Tuning a minibinder against a Ruminococcus amidoligase family protein

The starting design is a 94-residue minibinder that lays its first strand alongside a strand of the target, an amidoligase family protein from Ruminococcus bicirculans. All structures and effects described here come from a model and remain untested by experiment.

Target sequence: MSSNFDGIKTRKFGIEIEMTGLTRSQAAKAMANVLDGRVEHEGGSYDKYIVTDSKNRKWAIVYDGSINCYNANGDSASKSYSVEMNSPVLEYEDIPLLQEVVRALRRAGGVTGPRYCAGTHIHISADDYTPQQIRNLVNIFASKEDFLWD

Starting design: GFPFYDLLYDEVPDEDEMTIDIISKRLPIRLIFVLRLKSSSDGVRNVRITLEVRVNGRVSEFTRVAEVPKSEPERVSATASRLAAETFRESLRN

Structure prediction before any mutation:
């Protein structure tokens, strides 16, 4: 069965979600519950937390200086509320798990958006792609097929 | 539809920003799509796609925008997909 994500379904990807509204410790805890994982606080200059999932993959929570921080009440807050989640390398089959992680972070107070300087970044490697495969990958974005000629 | 859209949005937000970064080091090509959603006072949501293309160190940028009535949130993903295709098609002409 073909789908809009055929080119994406075979690709490994990584996601970074910047957020505020909760602390890094709270984010790590919420993620660990979903991932059935263990939390390690590595600290360092980015106050890094690692959550190891059941497949032994490492999900990171770090400080990000660019985030406009708010607490759970919606008031301006300290950089304790600066939260960036970095996923491990994920595959298409991981998407349902990732959706539950995002929902858990939202439920724990996480908010995103330009007002918080907090966006989402998805990284897709196309190192093994031919130029034709790159065109096909971008075709997944389109509702029309006419941009595929060449 | 727009890639990863359903991953992040159970319901379409009034404002958000999502970046999809596609990198091939073997074909030194990088495609960066930025989806920006923004509400306006006229009961519409502005959908903006910006594509930055890096090929052999040369950088180009292409932008398309559209409005989607807030009453029709189901159209946002398809609109974003169409705009992304339009920016990509324009990039191939340059």

Binder residues E17 to I23 pair through their backbone with target T120 to A126. The N-terminal loop rests against target helices, while the second strand and the helix approach target V138 and F141. Below, residues belong to the binder unless assigned to the target. Each candidate is built on, and compared with, the baseline, the best design so far.

The first candidate is G1W+F2I+D21Q+I23L. G1 grazes target I140 and F141, F2 rests on target F141, and D21 and I23 pair with the target strand. The set is predicted to destabilize the complex greatly. The pairing survives and Q21 hydrogen bonds to target H123, but neither W1 nor I2 holds a contact, so the cost may lie at the N-terminus.

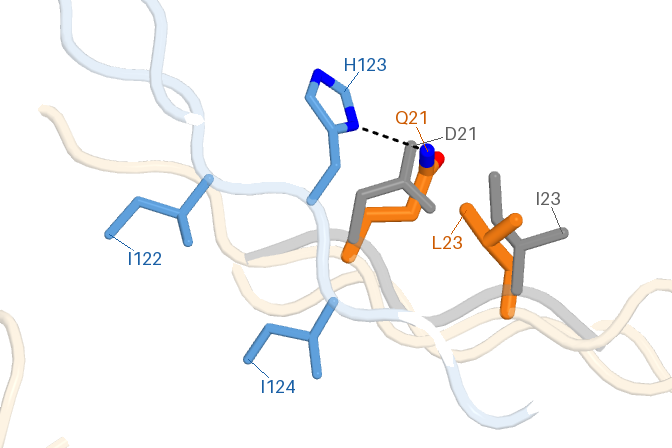
I23L and D21Q beside target I122, H123 and I124, with old side chains gray, new ones orange and target residues blue. Here and below, any dashes link polar atoms that lie close in one sampled model; the text counts only contacts that most of the models share.

In D16I+M18R+R26N+F33I, D16 skims target T112 to P114, M18 lies on target I122, R26 hydrogen bonds to the backbone of target D127 and Y129, and F33 covers target V138 and F141. A large destabilization is predicted, with no reliable binding arrangement. Putting a charge at 18 and removing the ring at 33 could each spoil a hydrophobic contact.

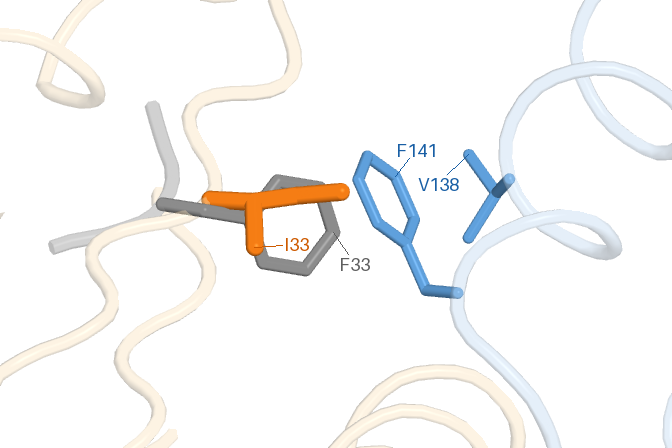
F33I, laid onto the baseline pose, near target V138 and F141.

F4L+I23L+P28H+R36E alters F4, which nestles against target F13 and I122, the strand residue I23, the noncontacting P28, and R36, which leans on target P114. This is predicted to destabilize the complex severely, and the model cannot place the binder with confidence. Leucine may underfill the site of F4, though that change is not isolated.

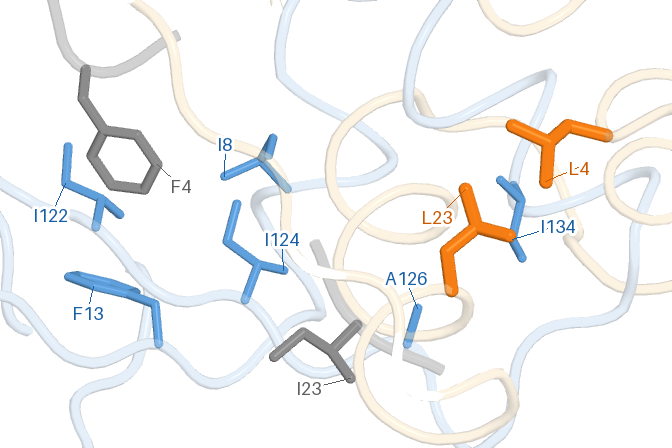
F4L and I23L, laid onto the baseline pose, with target F13, I122 and I124.

Next comes L8F+D16N+K25P+F88Y. L8 touches target I15 and T120, D16 lies near target P114, K25 makes a backbone hydrogen bond to target D127, and F88 meets target R135 and V138. The candidate is predicted to destabilize the complex. The binder shifts, F8 reaches target I17, M19 and V102, and Y88 almost loses touch. The larger ring at 8 may displace the loop, while proline, lacking an amide hydrogen, gives up the bond at 25.

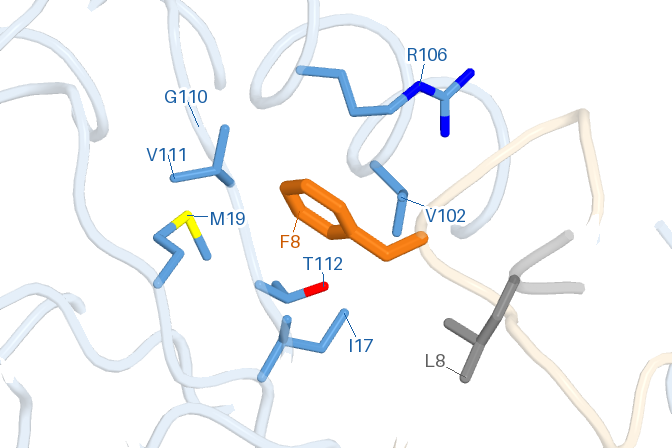
L8F among target I17, M19, V102 and R106.

D21V+I23Y+R36V replaces the two strand-pairing residues and the arginine on target P114. Predicted stability is essentially unchanged. V21 and Y23 both lean on target H123 and keep the backbone bonds, while V36 makes no lasting contact. The pairing apparently matters more than these side chains.

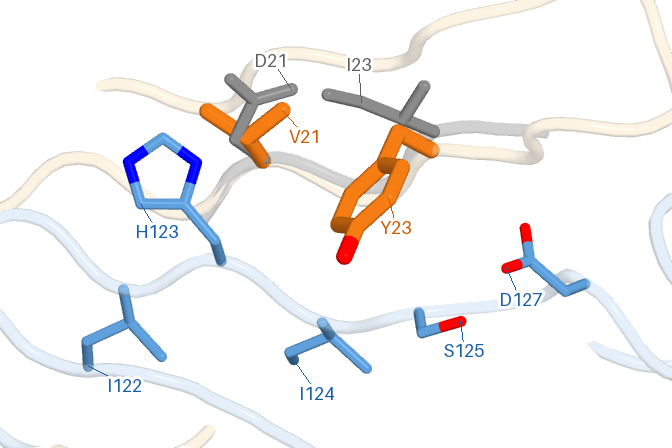
I23Y and D21V along target I122 to S125.

L8V+D10E+K25T+R89H revisits L8 and K25, and also changes D10, which forms a salt bridge with target R103, and R89, which touches target F147. The model predicts destabilization. E10 keeps the bridge and T25 adds a hydrogen bond to target D127, but H89 disengages and V8 no longer reaches target I15 or T120. Valine may be too short, suggesting that position 8 prefers an intermediate size.

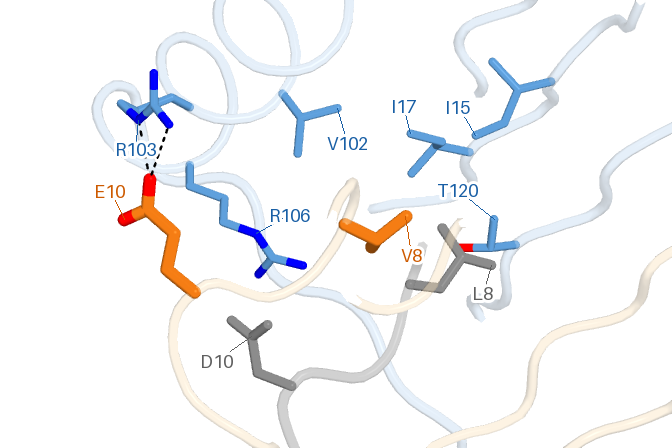
L8V and D10E near target I15, R103, R106 and T120.

G1L+F4E+L7I changes the lightly engaged G1, F4 on target F13 and I122, and L7 on target I95 and L98. It is predicted to destabilize the complex sharply. The binder moves, I7 keeps target I95, and E4 abandons both former partners for target I8. A carboxylate probably suits this hydrophobic site poorly.

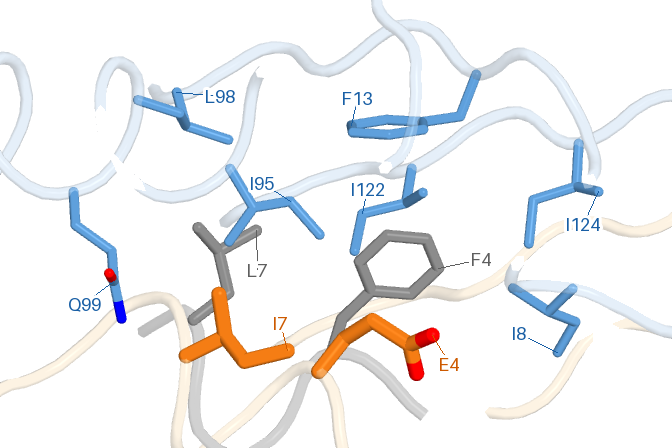
L7I and F4E with target I8, F13, I95, L98 and I122.

D16L+T19K+I20W+I23M works along the first strand, where D16 grazes target P114, T19 touches target H121, I20 touches target I122, and I23 pairs with target I124 and A126. The complex is predicted to be destabilized. The pairing persists, W20 extends to target I124, and A85 loses target F147. Tryptophan may crowd the interface, but the contacts give no clear explanation.

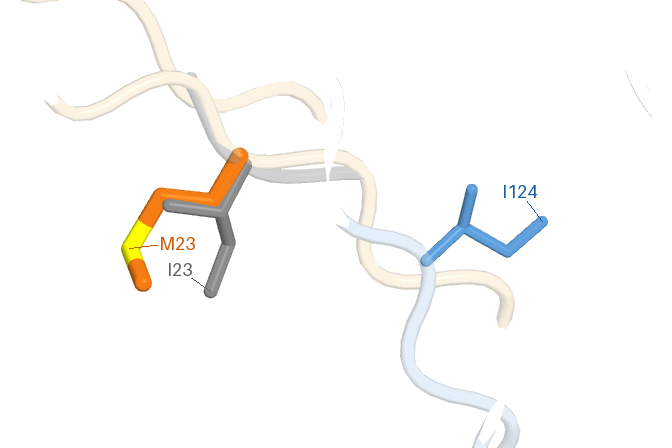
I23M next to target I124.

In D16A+I23L+P28G+I29T, D16 and I23 sit as before, P28 is clear of the target, and I29 brushes target I134. The combination is predicted to stabilize the complex and becomes the baseline. The new side chains add no contacts, although E15 now hydrogen bonds to the backbone of target R115. Small residues at 16 and 28 may let the strand settle, but no single change can be credited.

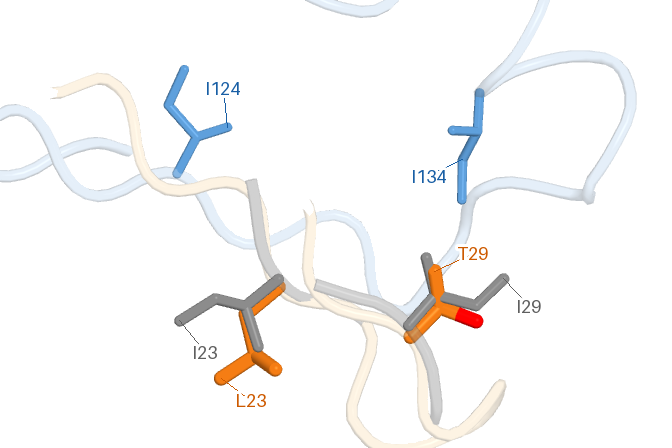
I23L and I29T with target I124 and I134.

A16L+L23E+R26N+R36L changes A16 and R36 beside target P114, the paired L23, and R26, bonded to the backbone of target D127 and Y129. The predicted effect is neutral, so the baseline stays. E23 keeps the pairing, N26 retains the bond to target D127, and the leucines only graze target P114. R26N is thus tolerable here, which points suspicion at its companions in the second candidate.

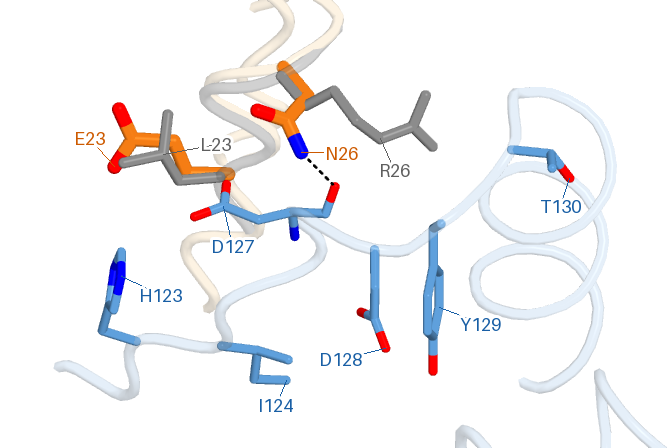
L23E and R26N near target H123, I124, D127 and Y129.

Y5F+T29I+A84S alters two residues without lasting contacts and A84, which rests on target F141. These changes are predicted to stabilize the complex and are carried forward, restoring the original I29. S84 stays on target F141, F5 and I29 remain disengaged, and K38 now touches target P114. The contacts hardly explain the gain, which may arise within the binder.

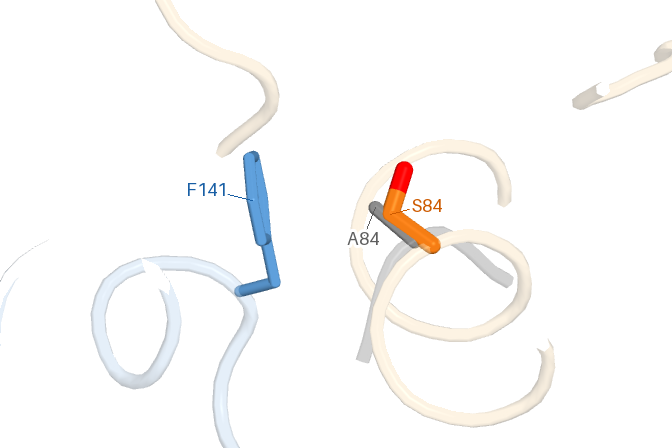
A84S against target F141.

L7H+I22W+K25R targets L7 on target I95, I22 on target I124 and L137, and K25, bonded through its backbone to target D127. The prediction is strong destabilization. All three keep those partners, but the binder shifts and both F33 and S81 let go of target F141. The bulk of W22 may pry the surfaces apart, and histidine is a polar substitute at 7.

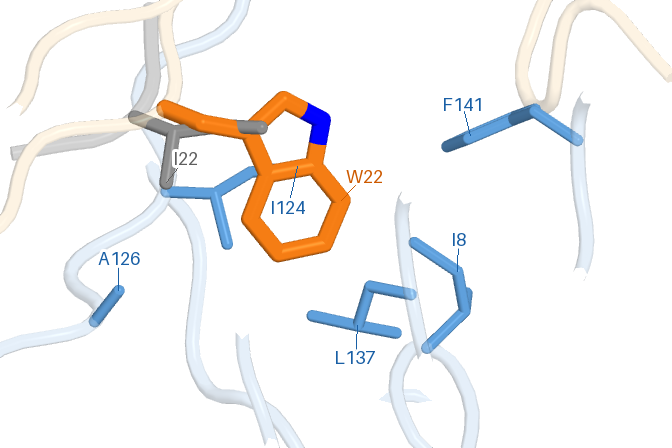
I22W among target I124, A126, L137 and F141.

In Y9E+M18F+K38E+R89P, Y9 lies on target R106, M18 on target T120 and I122, and K38 on target P114, while R89 is now free. This is predicted to destabilize the complex markedly, even though E9 forms a salt bridge with target R106. The binder moves, F18 loses target I122, F4 loses target F13, and E38 detaches. A rigid ring may fit worse than flexible methionine, and P89 may disrupt the helix.

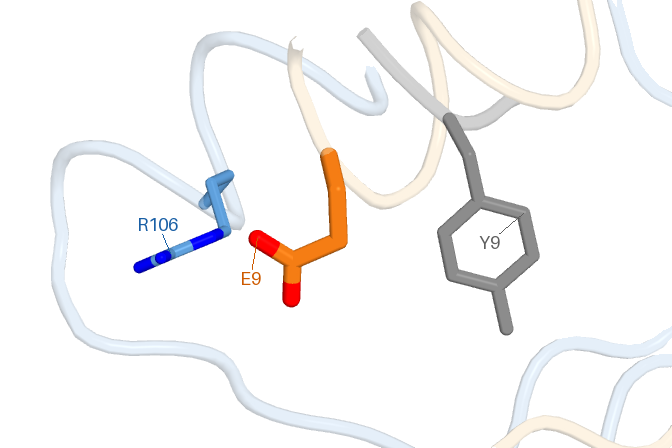
Y9E beside target R106, with the old binder laid onto the new pose.

F4Y+E15R+F33N+R36H changes F4 on target F13 and I122, E15 on target R115, F33 on target V138 and F141, and R36 on target P114. Substantial destabilization is predicted. In the shifted complex, Y4 loses target F13, N33 and H36 hold no contacts, and R15 scarcely reaches target R115. Added polarity at the hydrophobic sites is a likely cause, perhaps with repulsion between the arginines.

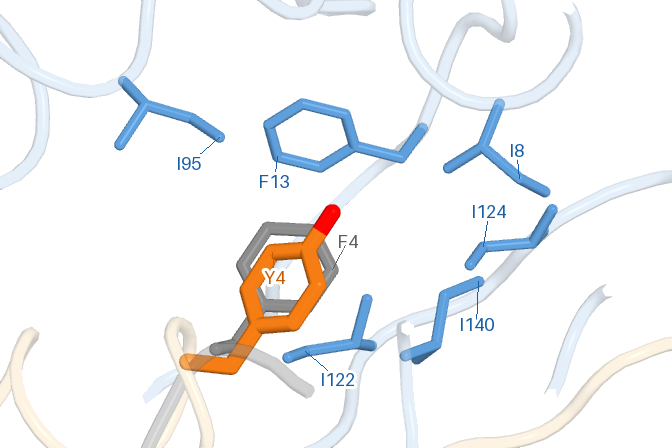
F4Y with target F13, I95, I122 and I124.

P3A+R36E+L92R replaces P3 on target F141, R36 on target P114, and the unengaged L92. Predicted stability holds about level, and the baseline is kept. A3 still touches target F141, E36 grazes target P114, and R92 meets target R135 despite their like charges. R36E therefore seems an unlikely cause of the third candidate's loss.

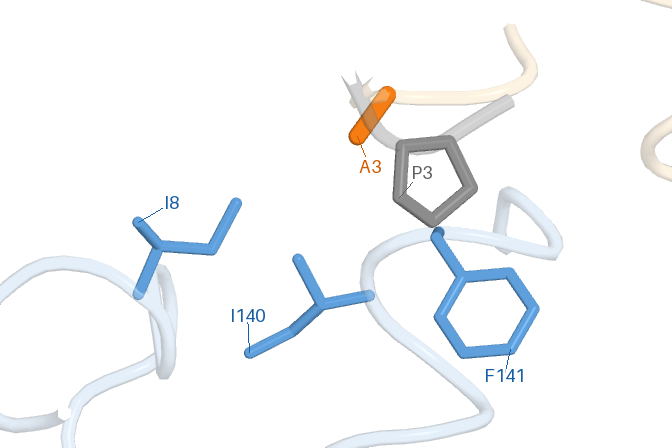
P3A near target I140 and F141.

L37T+V55I+A85M changes L37, which skims target P114, and V55 and A85, which now have no lasting contacts. It is predicted neither to stabilize nor to destabilize the complex appreciably, and is not adopted. T37 and I55 stay clear of the target, while M85 reaches target N139 and A142. That gain may be offset as S81 loses its hydrogen bond to target F141.

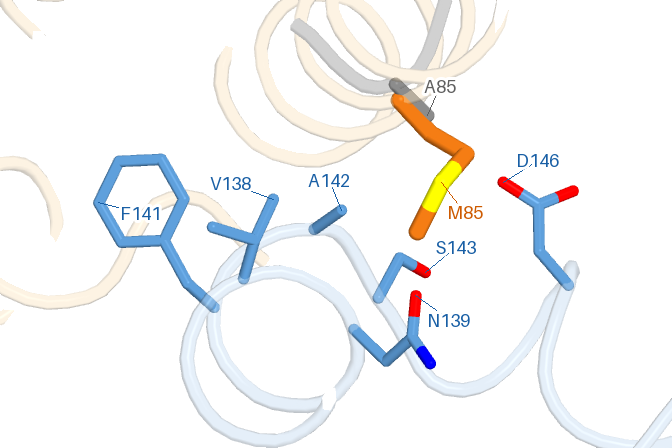
A85M beside target N139, F141 and A142.

The best design overall carries Y5F+D16A+I23L+P28G+A84S. It is predicted to form a far more stable complex than the starting design, and its interface is modelled with confidence.

Final design: GFPFFDLLYDEVPDEAEMTIDILSKRLGIRLIFVLRLKSSSDGVRNVRITLEVRVNGRVSEFTRVAEVPKSEPERVSATASRLSAETFRESLRN

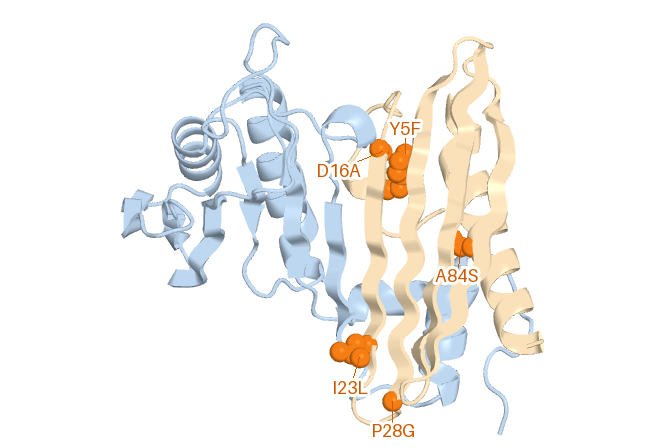
The final complex, with the target pale blue, the binder pale orange and side chains that differ from the start as orange spheres.

For this target, the predictions favor a strand paired with target T120 to A126 and flanked by hydrophobic side chains of the right size. These are phenylalanine at 4 for target F13 and I122, leucines at 7 and 8 for target I95, L98 and I15, methionine at 18 and isoleucines at 20 and 22 along the target strand, and phenylalanine at 33 for target V138 and F141. An acidic residue at 10 complements target R103, and the backbone at 25 bonds to target D127. Positions 21, 23 and 36 accept varied side chains, and the gains come with modest changes around this core.

The predictions disfavor polar or charged replacements at the hydrophobic positions, large rings at 8, 18, 20 and 22, and proline at 25 or 89. Because every change was tried in company, these preferences are inferences, but an added hydrogen bond or salt bridge does not appear to make up for disturbed hydrophobic packing.